The target is a beta-lactamase-inhibitor-like PepSY-like domain-containing protein from Chitinophagaceae.

Target sequence: MKKLLIATGITVVVLTGCVYSQQSAHALATANVKSNANATSEAAVRSLKSKSDYLNDINVRAMRDFVGRYGDAENVKWHNTNSSFIAVFFRDSVQHRVVYTSRGDLNFIMKYYEEKRMARNIRAQVKSTYYDYKIYVIQEIEMPDRPAVYIIHLQGEKDWKKVRVCQGEMDVLEEFKKG

Starting nanobody, numbered sequentially along the chain: DVQLVESGGGLVQAGGSLRLSCAASGFTSPYELDYWGRQAPGKGREWVSGIDYSGSLIAYASSVKGRFTISRDNAKNTLYLQMNNLKPEDTALYYCVKELYRRSPGTSSVTSKEYWGQGTQVTVSS

Structure prediction before any mutation:
Amino acid sequence: MKKLLIATGITVVVLTGCVYSQQSAHALATANVKSNANATSEAAVRSLKSKSDYLNDINVRAMRDFVGRYGDAENVKWHNTNSSFIAVFFRDSVQHRVVYTSRGDLNFIMKYYEEKRMARNIRAQVKSTYYDYKIYVIQEIEMPDRPAVYIIHLQGEKDWKKVRVCQGEMDVLEEFKKG
Amino acid sequence: DVQLVESGGGLVQAGGSLRLSCAASGFTSPYELDYWGRQAPGKGREWVSGIDYSGSLIAYASSVKGRFTISRDNAKNTLYLQMNNLKPEDTALYYCVKELYRRSPGTSSVTSKEYWGQGTQVTVSS
């Protein structure tokens, strides 16, 4: 008798954020200061809600924040789960995933892009140590009032690495040899 | 209750082609980065190719670029790997991985869960 085993393994990796300073939190909050709600914001939200009649259960609160951040984004797809509202769109060779809590507050933003879109200073830091590695993809994680975290996928001649960069600190999260 | 089932492996002559599939079920949210990995006997894991949810951002390991094509069908929640011009060094157990990122609001941490299946064997004879 041949038993077909359909098993899903789970590996949990903690992508820890950097140590968060009060000064960094203030700078991020200042850079992201939103205007108070006004008539323009309400009109824009009503317009998006009208266009999204096919996207049932989109949280109005999340839509207001999204319009304020990405009002000109095109081809936005919304996903509604029991715990999240997630906007997905592609712009300037960067995949954006904007994750809102079930209450409509911004939770975090994920960005996916290739080396050509890396911030120059982050690329320089990675290449200073891993100059012989190819950078395949970067995952950038942005959280409210926290420094950005960069997860860089590197392939060397003999190995592969997943590296985290945040506030100038660089750590290897995962690696294996290619054989 | 999340399940990933790879299929499409088998025995093939060098120069041949195979198409692998990874069917997913039990997922309650879109997964962010999907990839194929492989592991040959006595060797470490190798990252082969990855694709984002939209299908717009695709990457390949240098060893397979130009020969393999990753794709996805979000309506079927299925990931594919078309493998052409297969070589004996492509012999391995091929598995799919799906990542989901989560954050408890207000924390400084994001975590990923990686879900993977049992894999499907690809054997390329010379």

All structures and binding effects here are computed rather than measured, and they may be mistaken.

Problem: What does T107→Y in the binder's CDR3 do?

Solution: It is predicted to weaken binding. T107 only grazes target M143 and R146, and the variant cannot be placed reliably. A large ring may be hard to accommodate there.

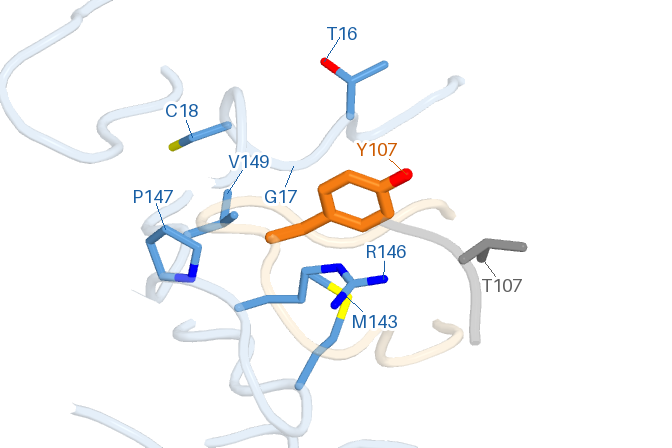
T107→Y on the parent's pose near target M143 and R146, with the old side chain gray, the new one orange and target residues blue. Throughout, dashed lines are the polar contacts of just the one model drawn; only those that persist from model to model count as bonds in the text.

Problem: How does S56→L in CDR2 fare?

Solution: The calculation strongly disfavors it. S56 rests against target F90, a seemingly natural partner for leucine, yet the variant's pose is uncertain. The contacts do not explain why.

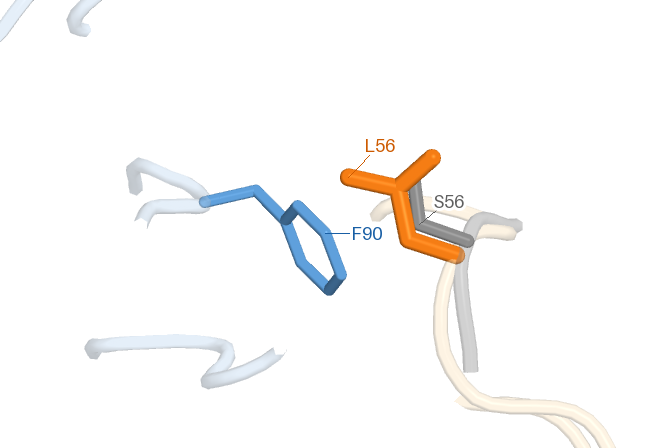
S56→L on the parent's pose, beside target F90.

Problem: What follows from S56→T/L57→R in CDR2?

Solution: Predicted binding hardly changes. T56 loses steady contact with target F90. Where L57 lay against target Y112, Y113 and E114, R57 makes a backbone hydrogen bond with target Y136. The pose shifts, bringing binder Y31 onto target Q95 and binder Y35 onto target F176, which may offset the losses.

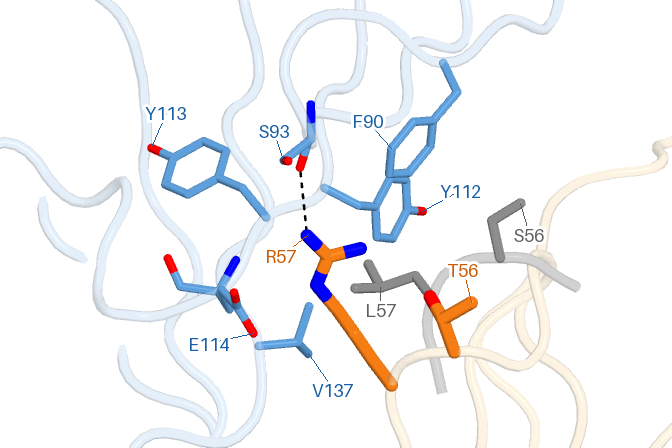
S56→T/L57→R near target F90, Y112, Y113 and E114.

Problem: How does S108→I/E114→Y in CDR3 compare with the parent?

Solution: The two are about level by the score. Position 108 trades a backbone hydrogen bond with target G17 for contact with target R146. Binder E114 had a salt bridge to target K162 but sat near the like-charged target E174; neutral Y114 hydrogen-bonds to both. Backbone pairing with target T11 and G9 is lost, perhaps cancelling any benefit.

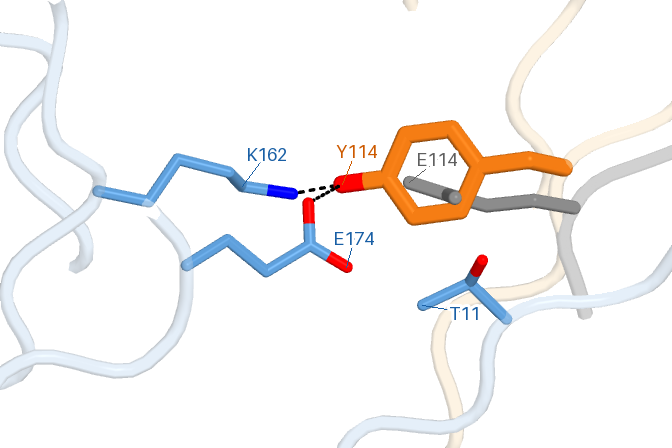
E114→Y with target T11, K162 and E174.

Problem: What is the effect of S108→N/T111→L in CDR3?

Solution: The calculation has no real preference. N108 exchanges the backbone bond with target G17 for one with target R146. L111 keeps threonine's contact with target V14 and adds V12, as suits a hydrophobic side chain. Elsewhere, new bonds to target Y136 come with lost contacts at target F90 and T101.

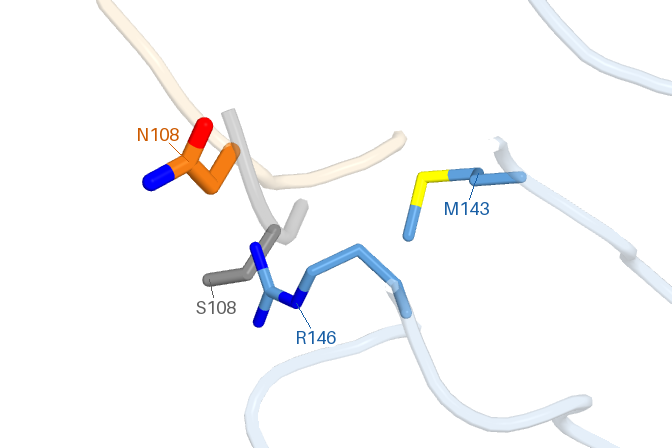
S108→N beside target M143 and R146.

Problem: What happens with D52→R/S108→N, spanning CDR2 and CDR3?

Solution: Binding is predicted to weaken sharply, and no dependable pose emerges. D52 hydrogen-bonds to target Q95, and arginine would put a long, positive side chain near target R97. Since N108 was tolerated in the previous variant, R52 is the likelier cause.

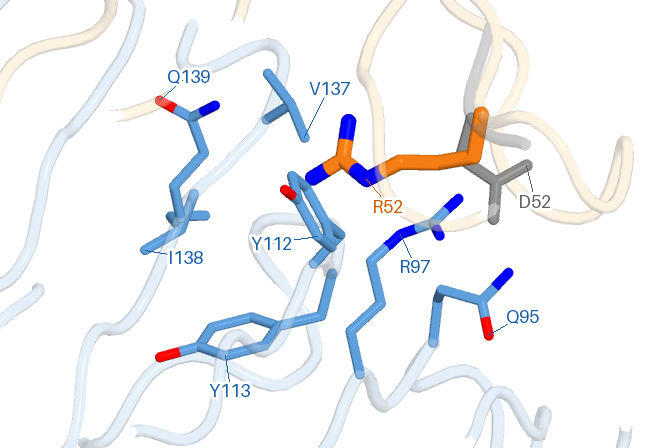
D52→R on the parent's pose, near target Q95 and R97.

Problem: How does CDR3 take T111→N/S112→N?

Solution: This variant is far inferior by the score, and its placement is doubtful. In the parent, T111 touches target V14 and S112 pairs backbones with target V13. Asparagine generally favors extended strands poorly, so the swaps may unsettle that pairing.

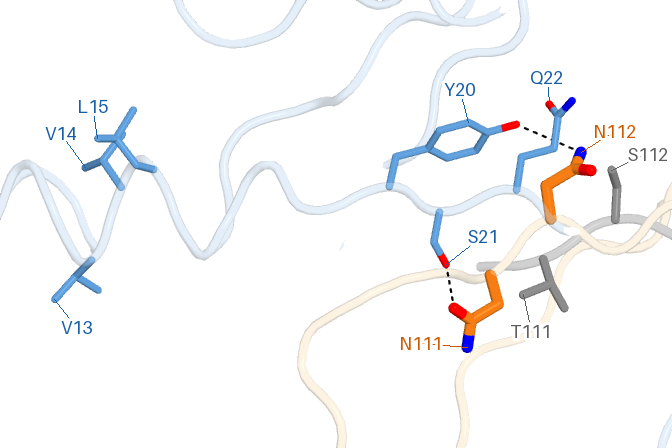
T111→N/S112→N alongside target V13, V14 and L15.

Problem: What comes of E32→R/G106→A, in CDR1 and CDR3?

Solution: The calculation disfavors the pair and finds no trustworthy pose. E32 forms a salt bridge with target R97, which arginine would turn into repulsion. G106 makes a backbone hydrogen bond with target R146 and may need glycine's flexibility. Either swap could be responsible.

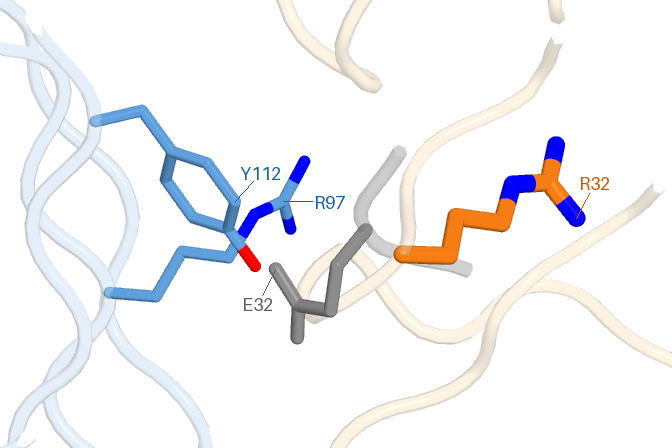
E32→R on the parent's pose, near target R97 and Y112.

Problem: What does S112→Y in CDR3 do?

Solution: It is predicted to strengthen binding, and this variant becomes the parent. Serine's contribution was backbone pairing with target V13. Tyrosine instead lies against target K162 and hydrogen-bonds to both it and target E174. The gain plausibly comes from a ring that covers the lysine's carbon chain while carrying a hydroxyl to the charged pair.

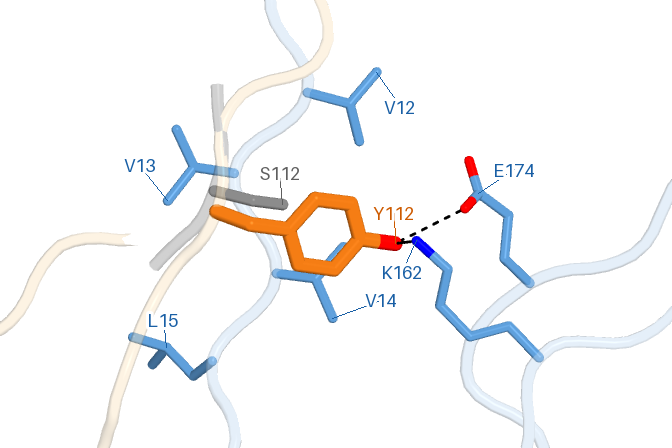
S112→Y with target V13, K162 and E174.

Problem: How does S108→R in CDR3 fare?

Solution: It is inferior by the score. In this parent S108 touches target R146; arginine keeps that contact but brings positive charges together. Binder Y112 also loses its bond to target E174. Repulsion is a reasonable inference, since neutral isoleucine and asparagine were tolerated here in earlier pairs.

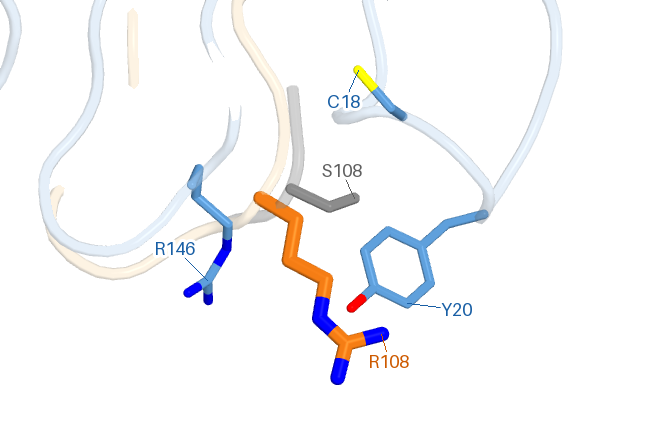
S108→R near target C18, Y20 and R146.

Problem: What follows from I51→R/Y101→E, in CDR2 and CDR3?

Solution: A large weakening of binding is predicted, with no reliable pose. I51 only brushes target Y136, whereas Y101 nestles against target F108, M110 and I141 and hydrogen-bonds to target Q139. Glutamate seems ill suited to that mostly hydrophobic patch, though R51 may also disturb the nanobody's fold.

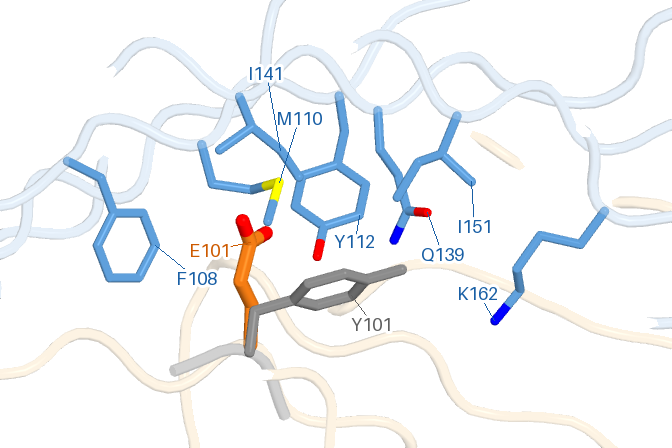
Y101→E on the parent's pose, among target F108, M110, Q139 and I141.

Problem: What is the effect of S109→K in CDR3?

Solution: The calculation disfavors it. S109 lies against target T16, and with lysine the binder's position becomes uncertain. Charge may be unwelcome beside this uncharged stretch, but the contacts offer no firm explanation.

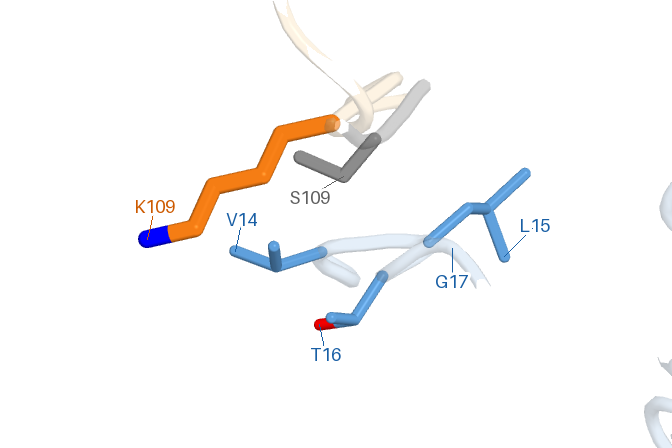
S109→K beside target L15, T16 and G17.

Problem: How does E99→R/P105→V in CDR3 compare?

Solution: It is much inferior by the score and cannot be placed with confidence. Arginine would relieve E99's repulsion from target E174 but sacrifice its salt bridge with target K162. P105 sits on target T101 and N107 and may help shape the loop. The two effects cannot be separated.

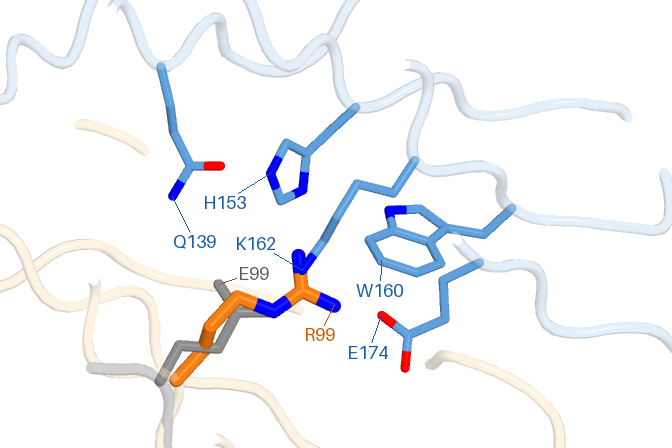
E99→R on the parent's pose, near target K162 and E174.

Problem: What happens with S56→Q/A59→V in CDR2?

Solution: The calculation strongly favors it, making it the new parent. Q56 keeps serine's contact with target F90, while the larger V59 retains target Y136 and also reaches target E114. The pose shifts: binder Y35 settles against target H153 and W160, and binder W47 gains a backbone hydrogen bond with target Q155. This reseating may explain the gain, though neither swap can be credited alone. Glutamine's acceptance also suggests that size alone was not leucine's difficulty at 56.

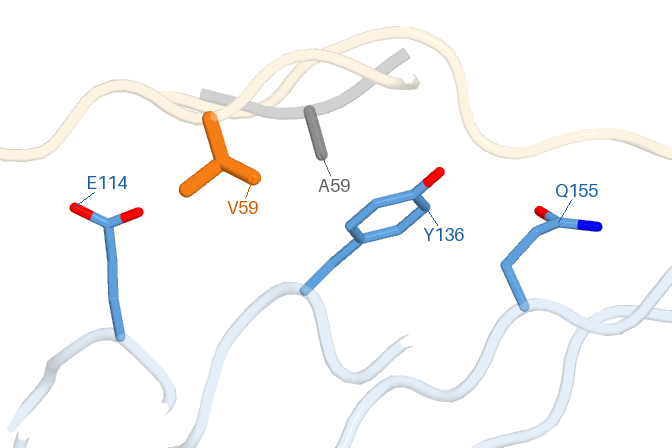
A59→V with target E114, Y136 and Q155.

Problem: What comes of S109→L/K113→N in CDR3?

Solution: Predicted binding strengthens, and both swaps are carried forward. L109, like serine, only skims the target around L15 and T16. K113 lay against target T11 and V13, whereas the shorter N113 hydrogen-bonds to T11. Binder Y112 regains its hold on target K162, while binder V110 loses its bonds to target T16. CDR3 may sit better overall, but each swap's share is unknown.

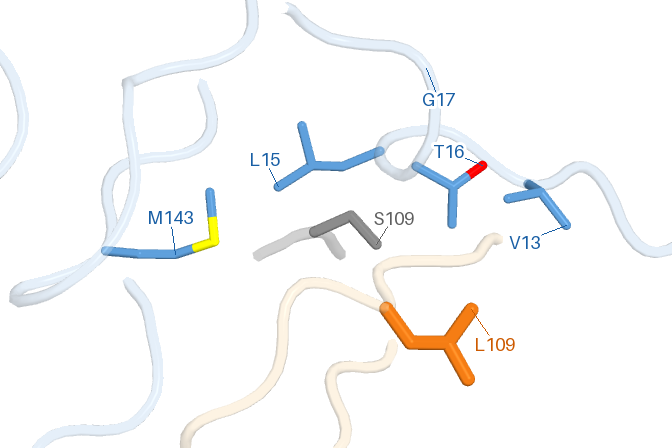
S109→L near target V13, L15 and T16.

Problem: How does Y35→H/T107→D, in CDR1 and CDR3, fare?

Solution: It is heavily disfavored by the calculation. Y35 lies against target H153 and W160, but the smaller, more polar histidine holds no steady contact. D107, like threonine, hardly reaches target R146 and forms no salt bridge. Binder Y112 also stops pressing on target K162, and binder W116 leaves target F176. Lost aromatic contact is a plausible cause, although D107 may contribute.

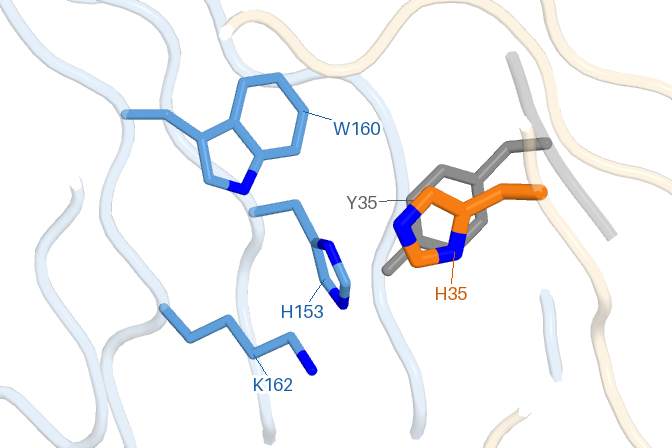
Y35→H near target H153, W160 and K162.

Problem: What does V59→A/E114→D, in CDR2 and CDR3, do?

Solution: It is predicted to weaken binding greatly. A59 still touches target Y136 but no longer reaches target E114. The shorter binder D114 loses the salt bridge to target K162 and the backbone pairing with target I10, yet remains near the negative target E174. Binder Y35 also leaves target H153 and W160. Both shortened side chains may matter.

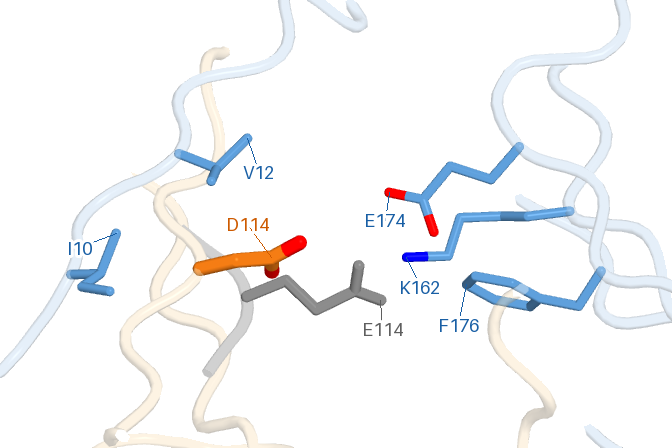
E114→D with target I10, K162 and E174.

Problem: What is the effect of Q56→S/V110→S, in CDR2 and CDR3?

Solution: The variant is far inferior by the score, with no dependable pose. Q56 touches target F90, while V110 pairs backbones with target V14 and fits against target L15, I141 and M143. Serine would poorly fill that hydrophobic site, though reverting position 56 may also undo some of the earlier gain.

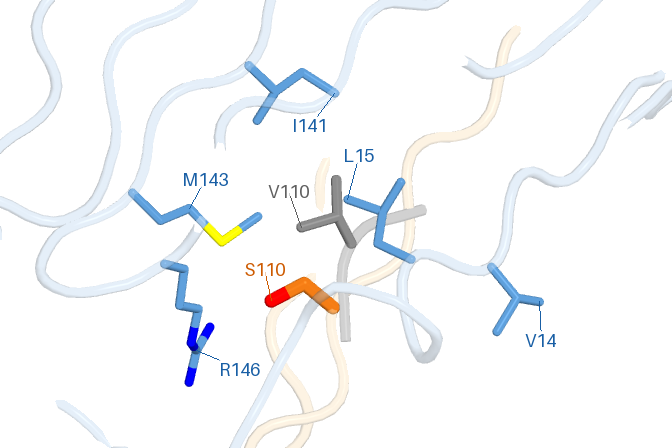
V110→S among target V14, L15, I141 and M143.

The best design carries S56→Q/A59→V/S109→L/S112→Y/K113→N. It is far superior to the start by the score, and its interface is predicted with confidence.

Final sequence: DVQLVESGGGLVQAGGSLRLSCAASGFTSPYELDYWGRQAPGKGREWVSGIDYSGQLIVYASSVKGRFTISRDNAKNTLYLQMNNLKPEDTALYYCVKELYRRSPGTSLVTYNEYWGQGTQVTVSS

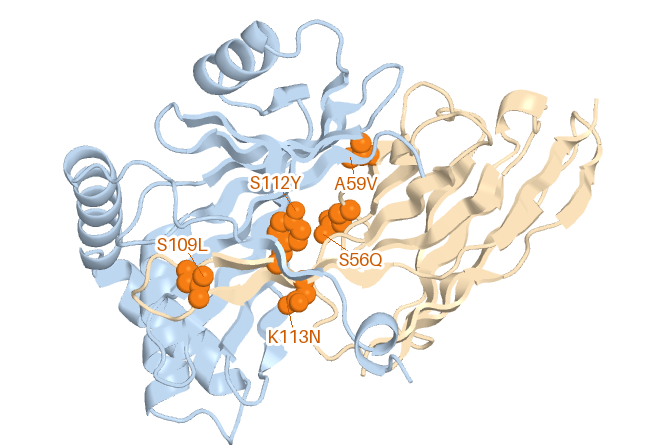
The final complex, with the target pale blue, the binder pale orange and side chains that differ from the start as orange spheres.

The predictions favor a CDR3 that pairs its backbone with target I10, V12 and V14, with hydrophobic V110 and aromatic Y101 covering the patch around target M110, I141 and M143. Target K162 is met by binder E99, E114 and Y112, and that tyrosine is the only gain traced to a single swap. Elsewhere, the favored design places an aromatic residue at 35 against target H153 and W160, valine at 59 against target Y136, glutamine at 56 against target F90, and asparagine at 113 beside target T11. It keeps acidic side chains at 32 and 52, facing target R97 and Q95.

The calculations argue against leucine at binder position 56, tyrosine at 107, arginine at 108 and lysine at 109. Less certainly, because the swaps came in pairs, they discourage reversing the charge at 32, 52 or 99, placing asparagines at 111 and 112, and shrinking the side chains at 35, 59, 101, 110 or 114.